Student: The target is a DUF2087 domain-containing protein from a Bacillota bacterium, possibly just one domain of it: MMDLLRQELKDYMDSEDRLLVWPCGRRYRDLALEYIASKFETGRSYTLQEVNAIINRFHSFDQAAMLRSELFENGLLDCTSDGSEYWKVGP

The starting binder is a nanobody, numbered sequentially along its chain: QVQLVESGGGLVQAGGSLRLSCAASGFKDPVLRNYWYRQAPGKEREWVAAIIWILGTTEYADSVKGRFTISRDNAKNTVYLQMNSLKPEDTAVYYCYVPAGRSYWGQGTQVTVSA

Predicted complex (target, then binder):
């Protein structure tokens, strides 16, 4: 999975495995979200701060809140109603 | 209005096959992931299979690996579960599931595998 995601996204990434830009097209946005979701472990609980830290490691355009919202709206992460706990929708 | 409608369940003898379908409608955008879950009498609902549409990759619970295949037809907006070499332990209500901000579940389709 990781090699396929990196290959598909190669023109959107830097040498440090970070997304350089939020893509314009739907296909590459979906791939970008799957790429970021791949950095989360199934069966692990995360705080909001931990989620943002992971997202920030893998993109360089300062949009962690938007990316977190996209991950939730596309069913890749879920959270408690108060936002105190996040987890990967797995597997 | 979002709808998920399962079909294809039924009664089958052990060793037989069934193909379940899940027709989706009402989503604004194509969904990224589709799942199948099942719930046997007296047991909690358990995950069976997942498909990540954009990559065409699939994942399976250990209990069904090698026997079940999930697939998706984007033109029909329909997800399938091909179930081969069925066992009595596979008897359950099968649900399709789409997480997209909120959880969307189908109504379920009964699969009964007789010895």
């Amino acid at each position: 999975m990781m090699d396929l995601l990196r290959q598909e996204l190669k023109d959107y990434m830097d040498s440090e495995d970070r997304l350089l830009v939020w893509p314009c097209g739907r296909r590459y946005r979906d791939l970008a979200l799957e790429y970021i979701a791949s950095k989360f472990e199934t069966g692990r609980s995360y705080t909001l701060q931990e989620v943002n830290a992971i997202i920030n490691r893998f993109h360089s355009f300062d949009q962690a809140a938007m990316l977190r919202s996209e991950l939730f709206e596309n069913g890749l992460l879920d959270c408690t109603s108060d936002g105190s706990e996040y987890w990967k929708v797995g597997p | 209005q979002v709808q998920l409608v399962e079909s294809g369940g039924g009664l089958v003898q052990a060793g037989g096959s069934l193909r379940l379908s899940c027709a989706a409608s009402g989503f604004k955008d194509p969904v990224l992931r589709n799942y199948w879950y099942r719930q046997a009498p007296g047991k909690e609902r358990e995950w069976v299979a997942a498909i990540i549409w954009i990559l065409g990759t699939t994942e399976y619970a250990d209990s069904v690996k090698g026997r079940f295949t999930i697939s998706r037809d984007n033109a029909k907006n329909t997800v399938y579960l091909q179930m081969n070499s069925l066992k009595p332990e596979d008897t359950a209500v099968y649900y399709c599931y789409v997480p997209a901000g909120r959880s969307y579940w189908g109504q379920g389709t009964q699969v009964t595998v007789s010895a």

Where do they meet?

Tutor: Every structure and outcome here is a prediction rather than a measurement. The site includes the target's Met1, helical stretches around Leu5, Arg26 to Glu34 and Phe72 to Asn74, and loop residues Gly75, Leu76 and Val89 to Pro91. The binder uses all three CDR loops, plus framework Trp47 against target Pro91. Each variant is compared with the template, the best design so far.

Student: What do the binder mutations Leu32→Ile in CDR1 and Gly101→Ser in CDR3 do?

Tutor: The predicted effect is negative. Ile32 trades target Leu76 for Glu34, while Ser101 rests against target Phe72 and Glu73 without glycine's backbone hydrogen bonds to them. Either change could be responsible.

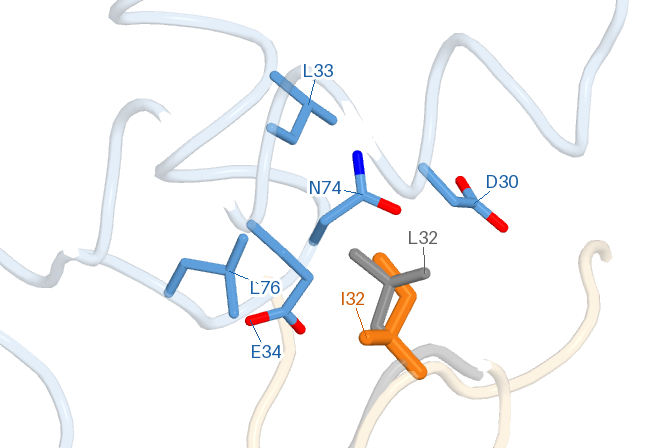
Leu32→Ile near target Asp30, Glu34 and Leu76, with the old side chain gray, the new one orange and target residues blue. Each close-up shows one of several predicted models, with close polar atoms joined by dashes; the text goes by what most predictions agree on, which may be fewer bonds.

Student: What about Asp29→Phe and Tyr35→Phe in CDR1, with Ile52→Arg and Leu55→Asn in CDR2?

Tutor: A large predicted loss, with no reliable placement of the binder. Asp29 can form a salt bridge with target Arg26, which phenylalanine cannot. Ile52 and Leu55 normally cover target Met1, a greasy surface that polar replacements may suit poorly.

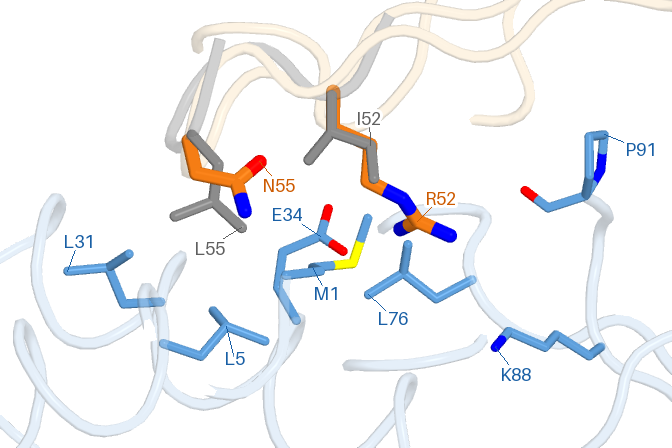
Ile52→Arg and Leu55→Asn, laid onto the template's pose, near target Met1, Leu5 and Glu34.

Student: And Leu55→Gly with Pro99→Arg in CDR3?

Tutor: The predicted effect is strongly negative, and the pose is uncertain. Glycine removes the side chain lying against target Met1 and Leu5. Arginine puts a long, charged group where proline meets target Gly75 and Val89.

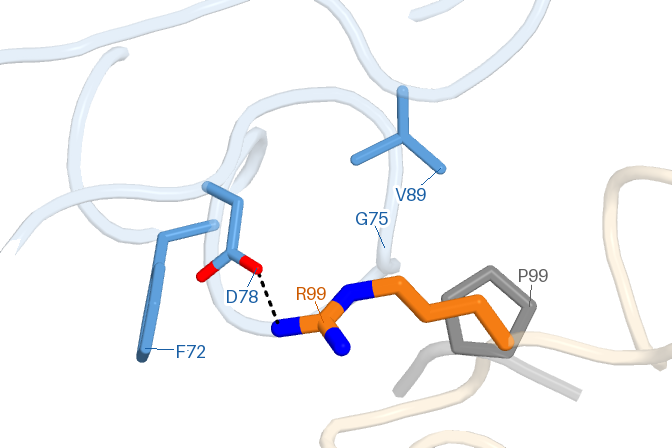
Pro99→Arg near target Gly75, Asp78 and Val89.

Student: Suppose we combine Tyr35→Arg, Leu55→Tyr, Ala100→Pro and Gly101→Leu.

Tutor: That gives a large predicted loss and no dependable pose. Tyrosine may fit Leu55's spot poorly, and proline and leucine could restrict the CDR3 backbone that bonds to target Phe72 and Glu73. The effects cannot be separated.

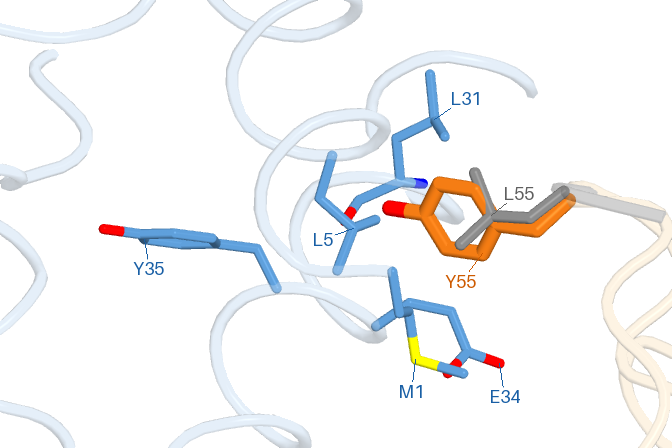
Leu55→Tyr, laid onto the template's pose, near target Met1, Leu5 and Leu31.

Student: How do Tyr35→Met and Ile54→His fare?

Tutor: They bring a predicted loss, with the binder's position unresolved. Tyr35 only grazes target Val89 to Pro91, whereas Ile54 sits against target Asp30 and Leu31. A polar ring may be a poor neighbor for that leucine.

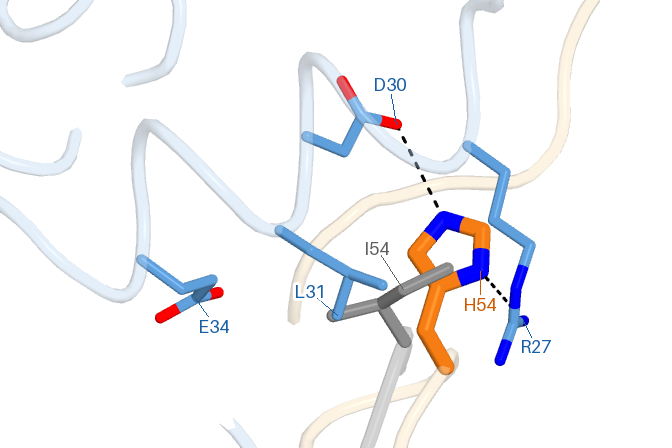
Ile54→His near target Arg27, Asp30 and Leu31.

Student: What happens with Asp29→Ile and Pro30→Ser?

Tutor: The predicted effect is negative. Both positions let go of target Arg26, giving up a salt bridge and a backbone hydrogen bond. Binder Tyr35 gains a bond to target Val89's backbone, but binder Gly101 loses its bond to target Phe72, suggesting a shift across the interface.

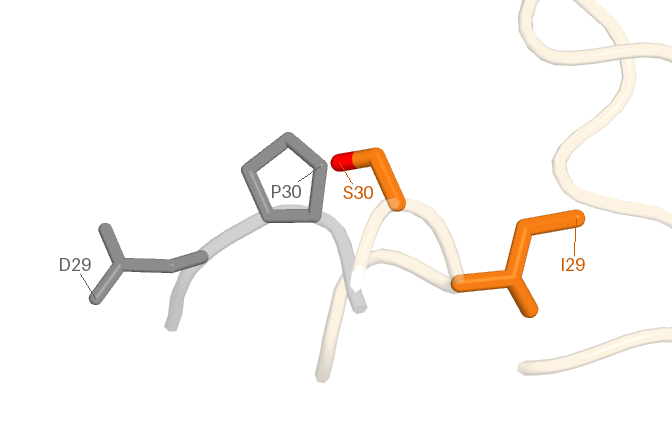
Asp29→Ile and Pro30→Ser, with the old binder laid onto the new pose and no target residue close enough to draw.

Student: And Pro30→Ile, Arg33→Gln, Tyr35→Phe and Ile54→Leu?

Tutor: The predicted loss is large, and no convincing pose emerges. In the template, binder Arg33 forms a salt bridge with target Glu34, lies against Leu76 and bonds to Pro91's backbone. Shorter, neutral glutamine cannot supply that charge, though the other mutations may matter too.

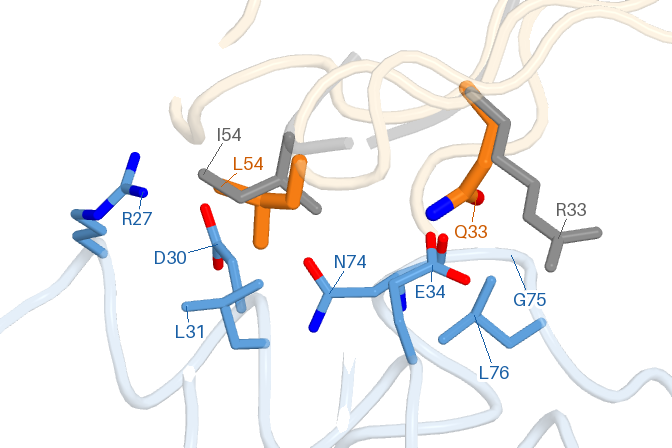
Arg33→Gln and Ile54→Leu, laid onto the template's pose, near target Leu31, Glu34 and Leu76.

Student: What about Pro30→Trp with Arg33→Leu?

Tutor: The predicted effect is strongly negative, again without a settled pose. Leucine is hydrophobic enough for target Leu76 but offers target Glu34 no partner. That points toward a need for Arg33, without isolating it.

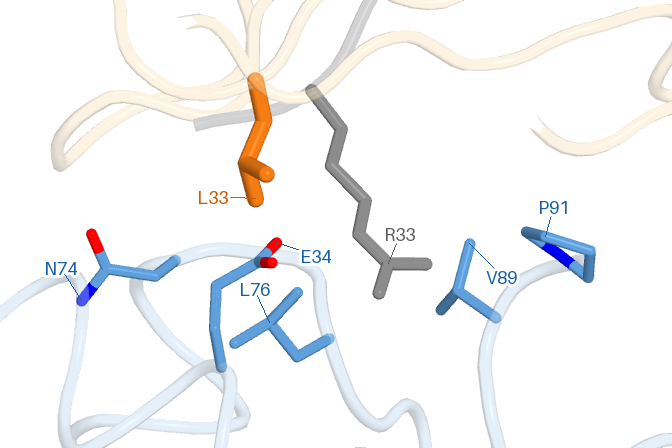
Arg33→Leu near target Glu34, Leu76 and Pro91.

Student: What do Ile54→Val and Thr57→Val do in CDR2?

Tutor: They give a predicted gain, and this variant becomes the template. Val54 keeps isoleucine's contacts with target Asp30 and Leu31 and adds a backbone hydrogen bond to target Arg27. Perhaps the smaller side chain lets the loop settle closer. Thr57 skims target Met1, while Val57 has no consistent contact, so its share is unclear.

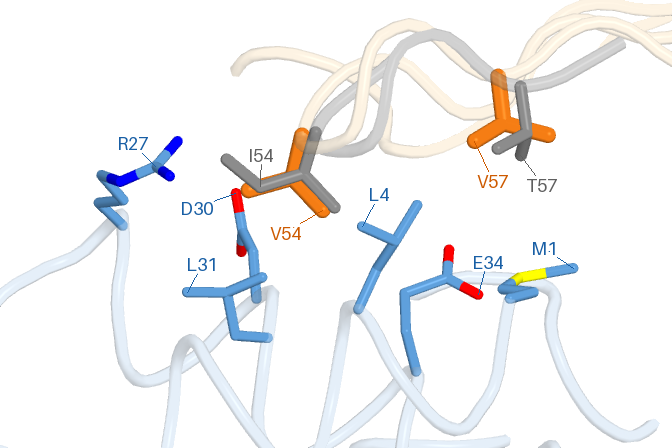
Ile54→Val and Thr57→Val near target Met1, Arg27, Asp30 and Leu31.

Student: How about Leu32→Val with Tyr97→Val in CDR3?

Tutor: A large predicted loss. Binder Leu32 spans target Asp30, Leu33, Asn74 and Leu76, but valine reaches only Asn74, probably leaving a hydrophobic hollow underfilled. Position 97 also loses its faint touch on target Val89.

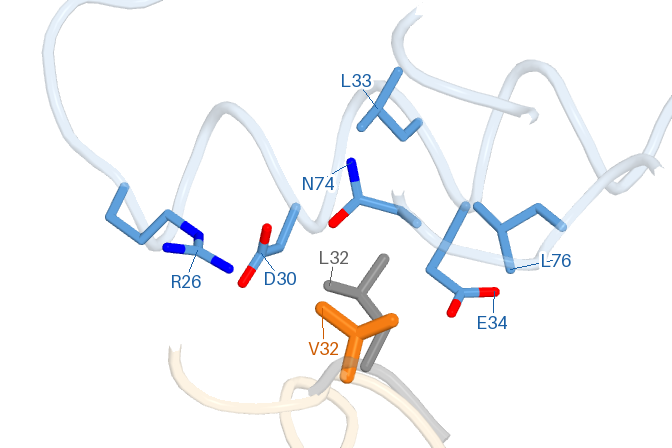
Leu32→Val near target Asp30, Leu33, Asn74 and Leu76.

Student: And Leu55→Lys with Gly101→Thr?

Tutor: The predicted effect is heavily negative, leaving the pose undetermined. Lysine would bring charge into the nonpolar patch of target Met1, Leu5 and Leu31. Branched threonine might also disturb the backbone bonds to target Phe72 and Glu73.

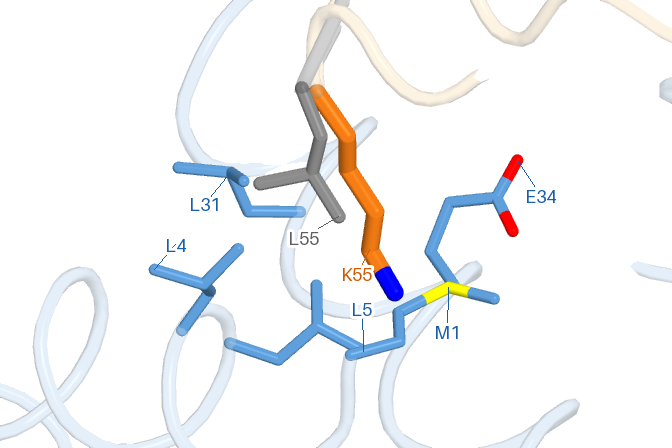
Leu55→Lys, laid onto the template's pose, near target Met1, Leu5 and Leu31.

Student: What comes of Asp29→Tyr and Pro30→Trp?

Tutor: A predicted loss. Tyr29 only brushes target Arg26, so aspartate's salt bridge is gone. Trp30 makes a backbone hydrogen bond to that arginine, which proline scarcely touches in this template, but this apparently does not compensate.

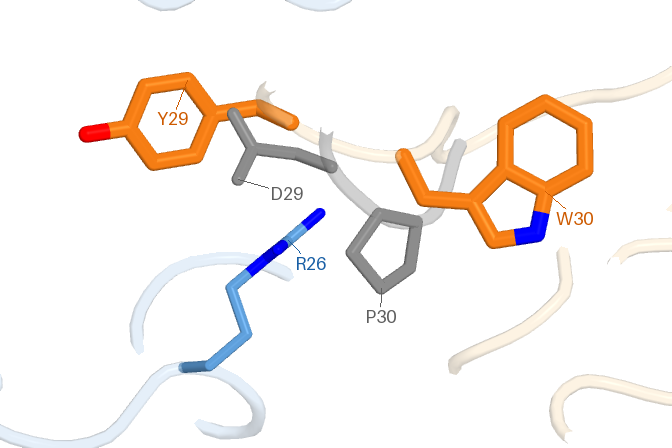
Pro30→Trp and Asp29→Tyr beside target Arg26.

Student: And Pro30→Asp with Leu55→Ile?

Tutor: The predicted effect is neutral, so the template stays. The binder's new Asp30 bonds to target Arg26 through its backbone, while Ile55 keeps target Leu5 but loses Met1 and Leu31. The changes may offset each other, or both may matter little.

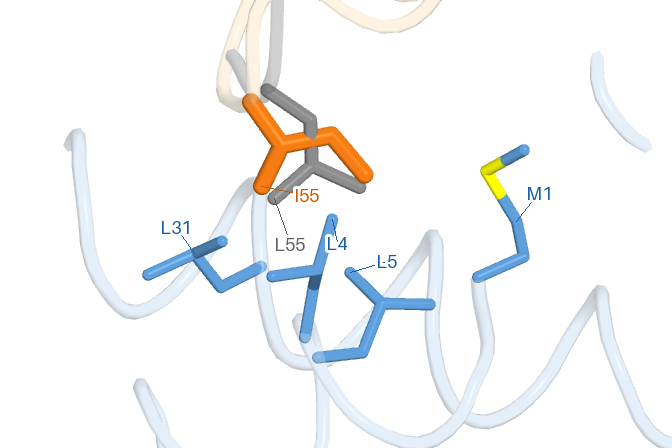
Leu55→Ile near target Met1, Leu4, Leu5 and Leu31.

Student: What about Pro99→His and Ala100→Lys?

Tutor: The predicted effect is positive, and both mutations enter the template. His99 retains proline's contacts with target Gly75 and Val89 and also hydrogen-bonds to Asp78. Lys100 bonds to target Asn74, which alanine merely grazes. These polar side chains seem to suit the site's polar edge, although binder Gly101 loses its bond to target Phe72.

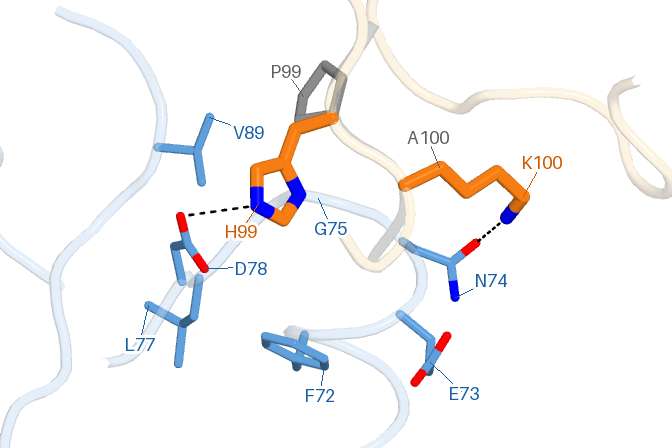
Pro99→His and Ala100→Lys near target Asn74, Gly75, Asp78 and Val89.

Student: How do Glu59→Gln in CDR2 and Lys100→Pro turn out?

Tutor: They produce a predicted loss. Position 59 stays marginal, moving from target Met1 to Pro91. Pro100 loses the hydrogen bond to target Asn74 and just skims Glu73. That is the likelier cause, despite new bonds from binder Tyr35 and His99 to the target backbone.

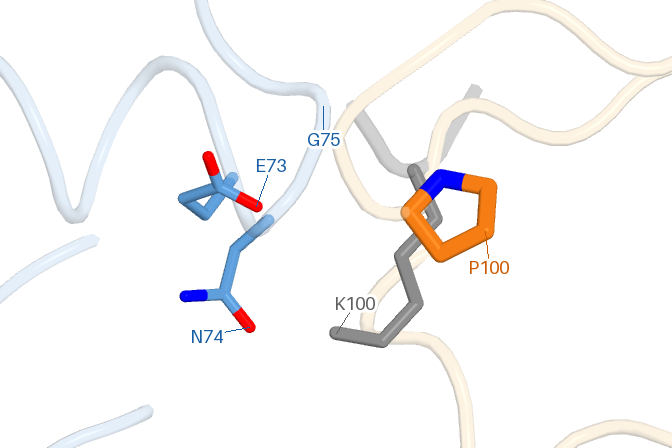
Lys100→Pro near target Glu73, Asn74 and Gly75.

Student: Suppose we make Tyr35→Pro, Ile52→Met, Val54→Phe and Tyr97→Arg.

Tutor: The predicted loss is large. Pro35 abandons target Val89 to Pro91, Met52 loses target Met1, and Phe54 loses target Leu31 and the bond to Arg27. Arg97 remains peripheral. Binder Leu55 also leaves target Met1, and His99 leaves target Asp78, so the disruption looks widespread, even with binder Asp29 regaining its salt bridge.

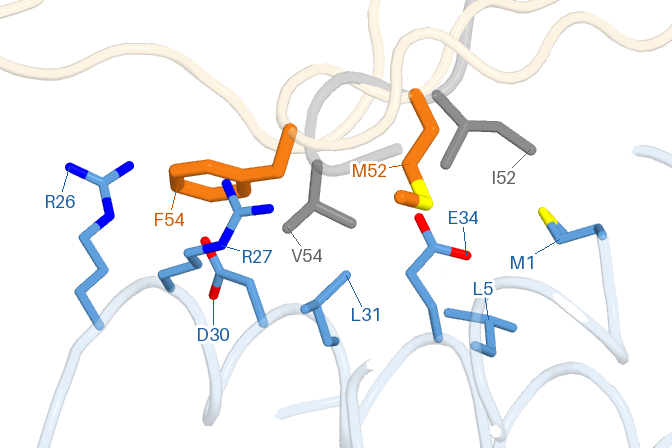
Val54→Phe and Ile52→Met near target Met1, Arg27, Leu31 and Glu34.

Student: And Pro30→Ser, Trp53→Val, Gly56→Ser and Gly101→Ala?

Tutor: This is a predicted gain and becomes the template. Ala101 nestles against target Phe72 and Glu73, and its backbone bond switches from Glu73 to Phe72. Binder Val57 now reaches target Met1, and Lys100 lies against target Asn74. However, Ser30 gives up proline's bond to target Arg26, and His99 loses its bond to target Asp78. CDR2 positions 53 and 56 have no lasting contact before or after. Alanine's snug fit is a plausible explanation, but it is not isolated.

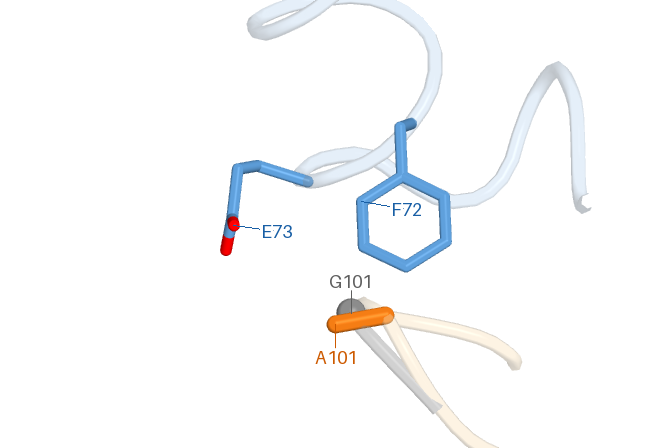
Gly101→Ala beside target Phe72 and Glu73.

Student: What about Ser30→Tyr with Leu32→Phe?

Tutor: The predicted effect is negative. Tyr30 presses on target Arg26 and Asp30, which serine only brushes, and Phe32 adds target Glu34 to leucine's contacts. Yet binder Val54, Lys100 and Ala101 loosen their hold on target Arg27, Asn74 and Phe72, respectively. The bulky rings may prop the partners apart.

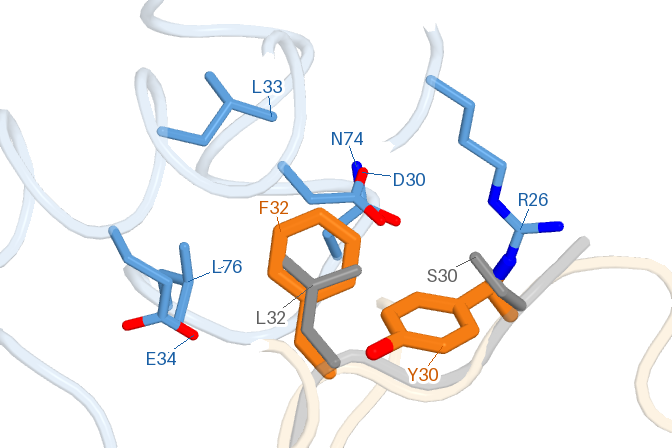
Leu32→Phe and Ser30→Tyr near target Arg26, Asp30, Leu33 and Glu34.

Student: Which design comes out best overall?

Tutor: The one carrying Pro30→Ser, Trp53→Val, Ile54→Val, Gly56→Ser, Thr57→Val, Pro99→His, Ala100→Lys and Gly101→Ala. It shows a large predicted gain over the start, with a confidently modelled interface: QVQLVESGGGLVQAGGSLRLSCAASGFKDSVLRNYWYRQAPGKEREWVAAIIVVLSVTEYADSVKGRFTISRDNAKNTVYLQMNSLKPEDTAVYYCYVHKARSYWGQGTQVTVSA

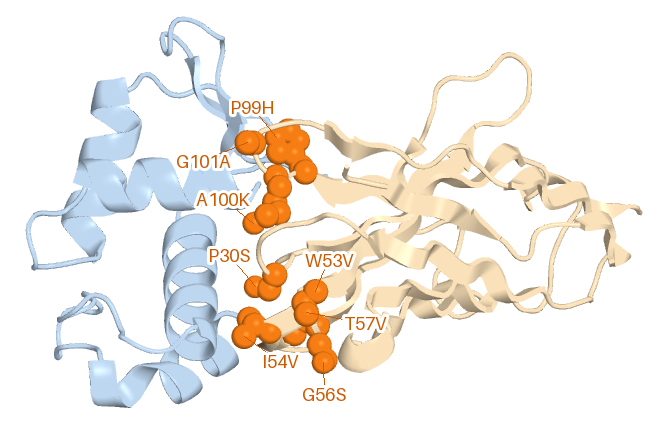
The final complex, with the target pale blue, the binder pale orange and side chains that differ from the start as orange spheres.

Student: So what does this target want from a binder?

Tutor: The predictions favor hydrophobic side chains of moderate size, supported by polar contacts, though mutations always come in groups, so individual preferences are inferred. In CDR1, binder Leu32 fits against target Leu33 and Leu76, while binder Arg33 supplies a positive charge for target Glu34. Binder Tyr35 and Trp47 offer aromatic surfaces to target Pro91.

In CDR2, Ile52, Val54 and Leu55 cover the target's nonpolar Met1, Leu4, Leu5 and Leu31, with compact Val54 also bonding through its backbone to target Arg27. In CDR3, the predictions favor His99 beside target Asp78, Lys100 as a hydrogen-bond donor to target Asn74, and a small residue at 101 whose backbone can reach target Phe72.

They argue against shrinking or enlarging Leu32, removing the charge of Asp29 or Arg33, putting rings at 54 or proline at 100, and replacing Leu55 with glycine or anything polar.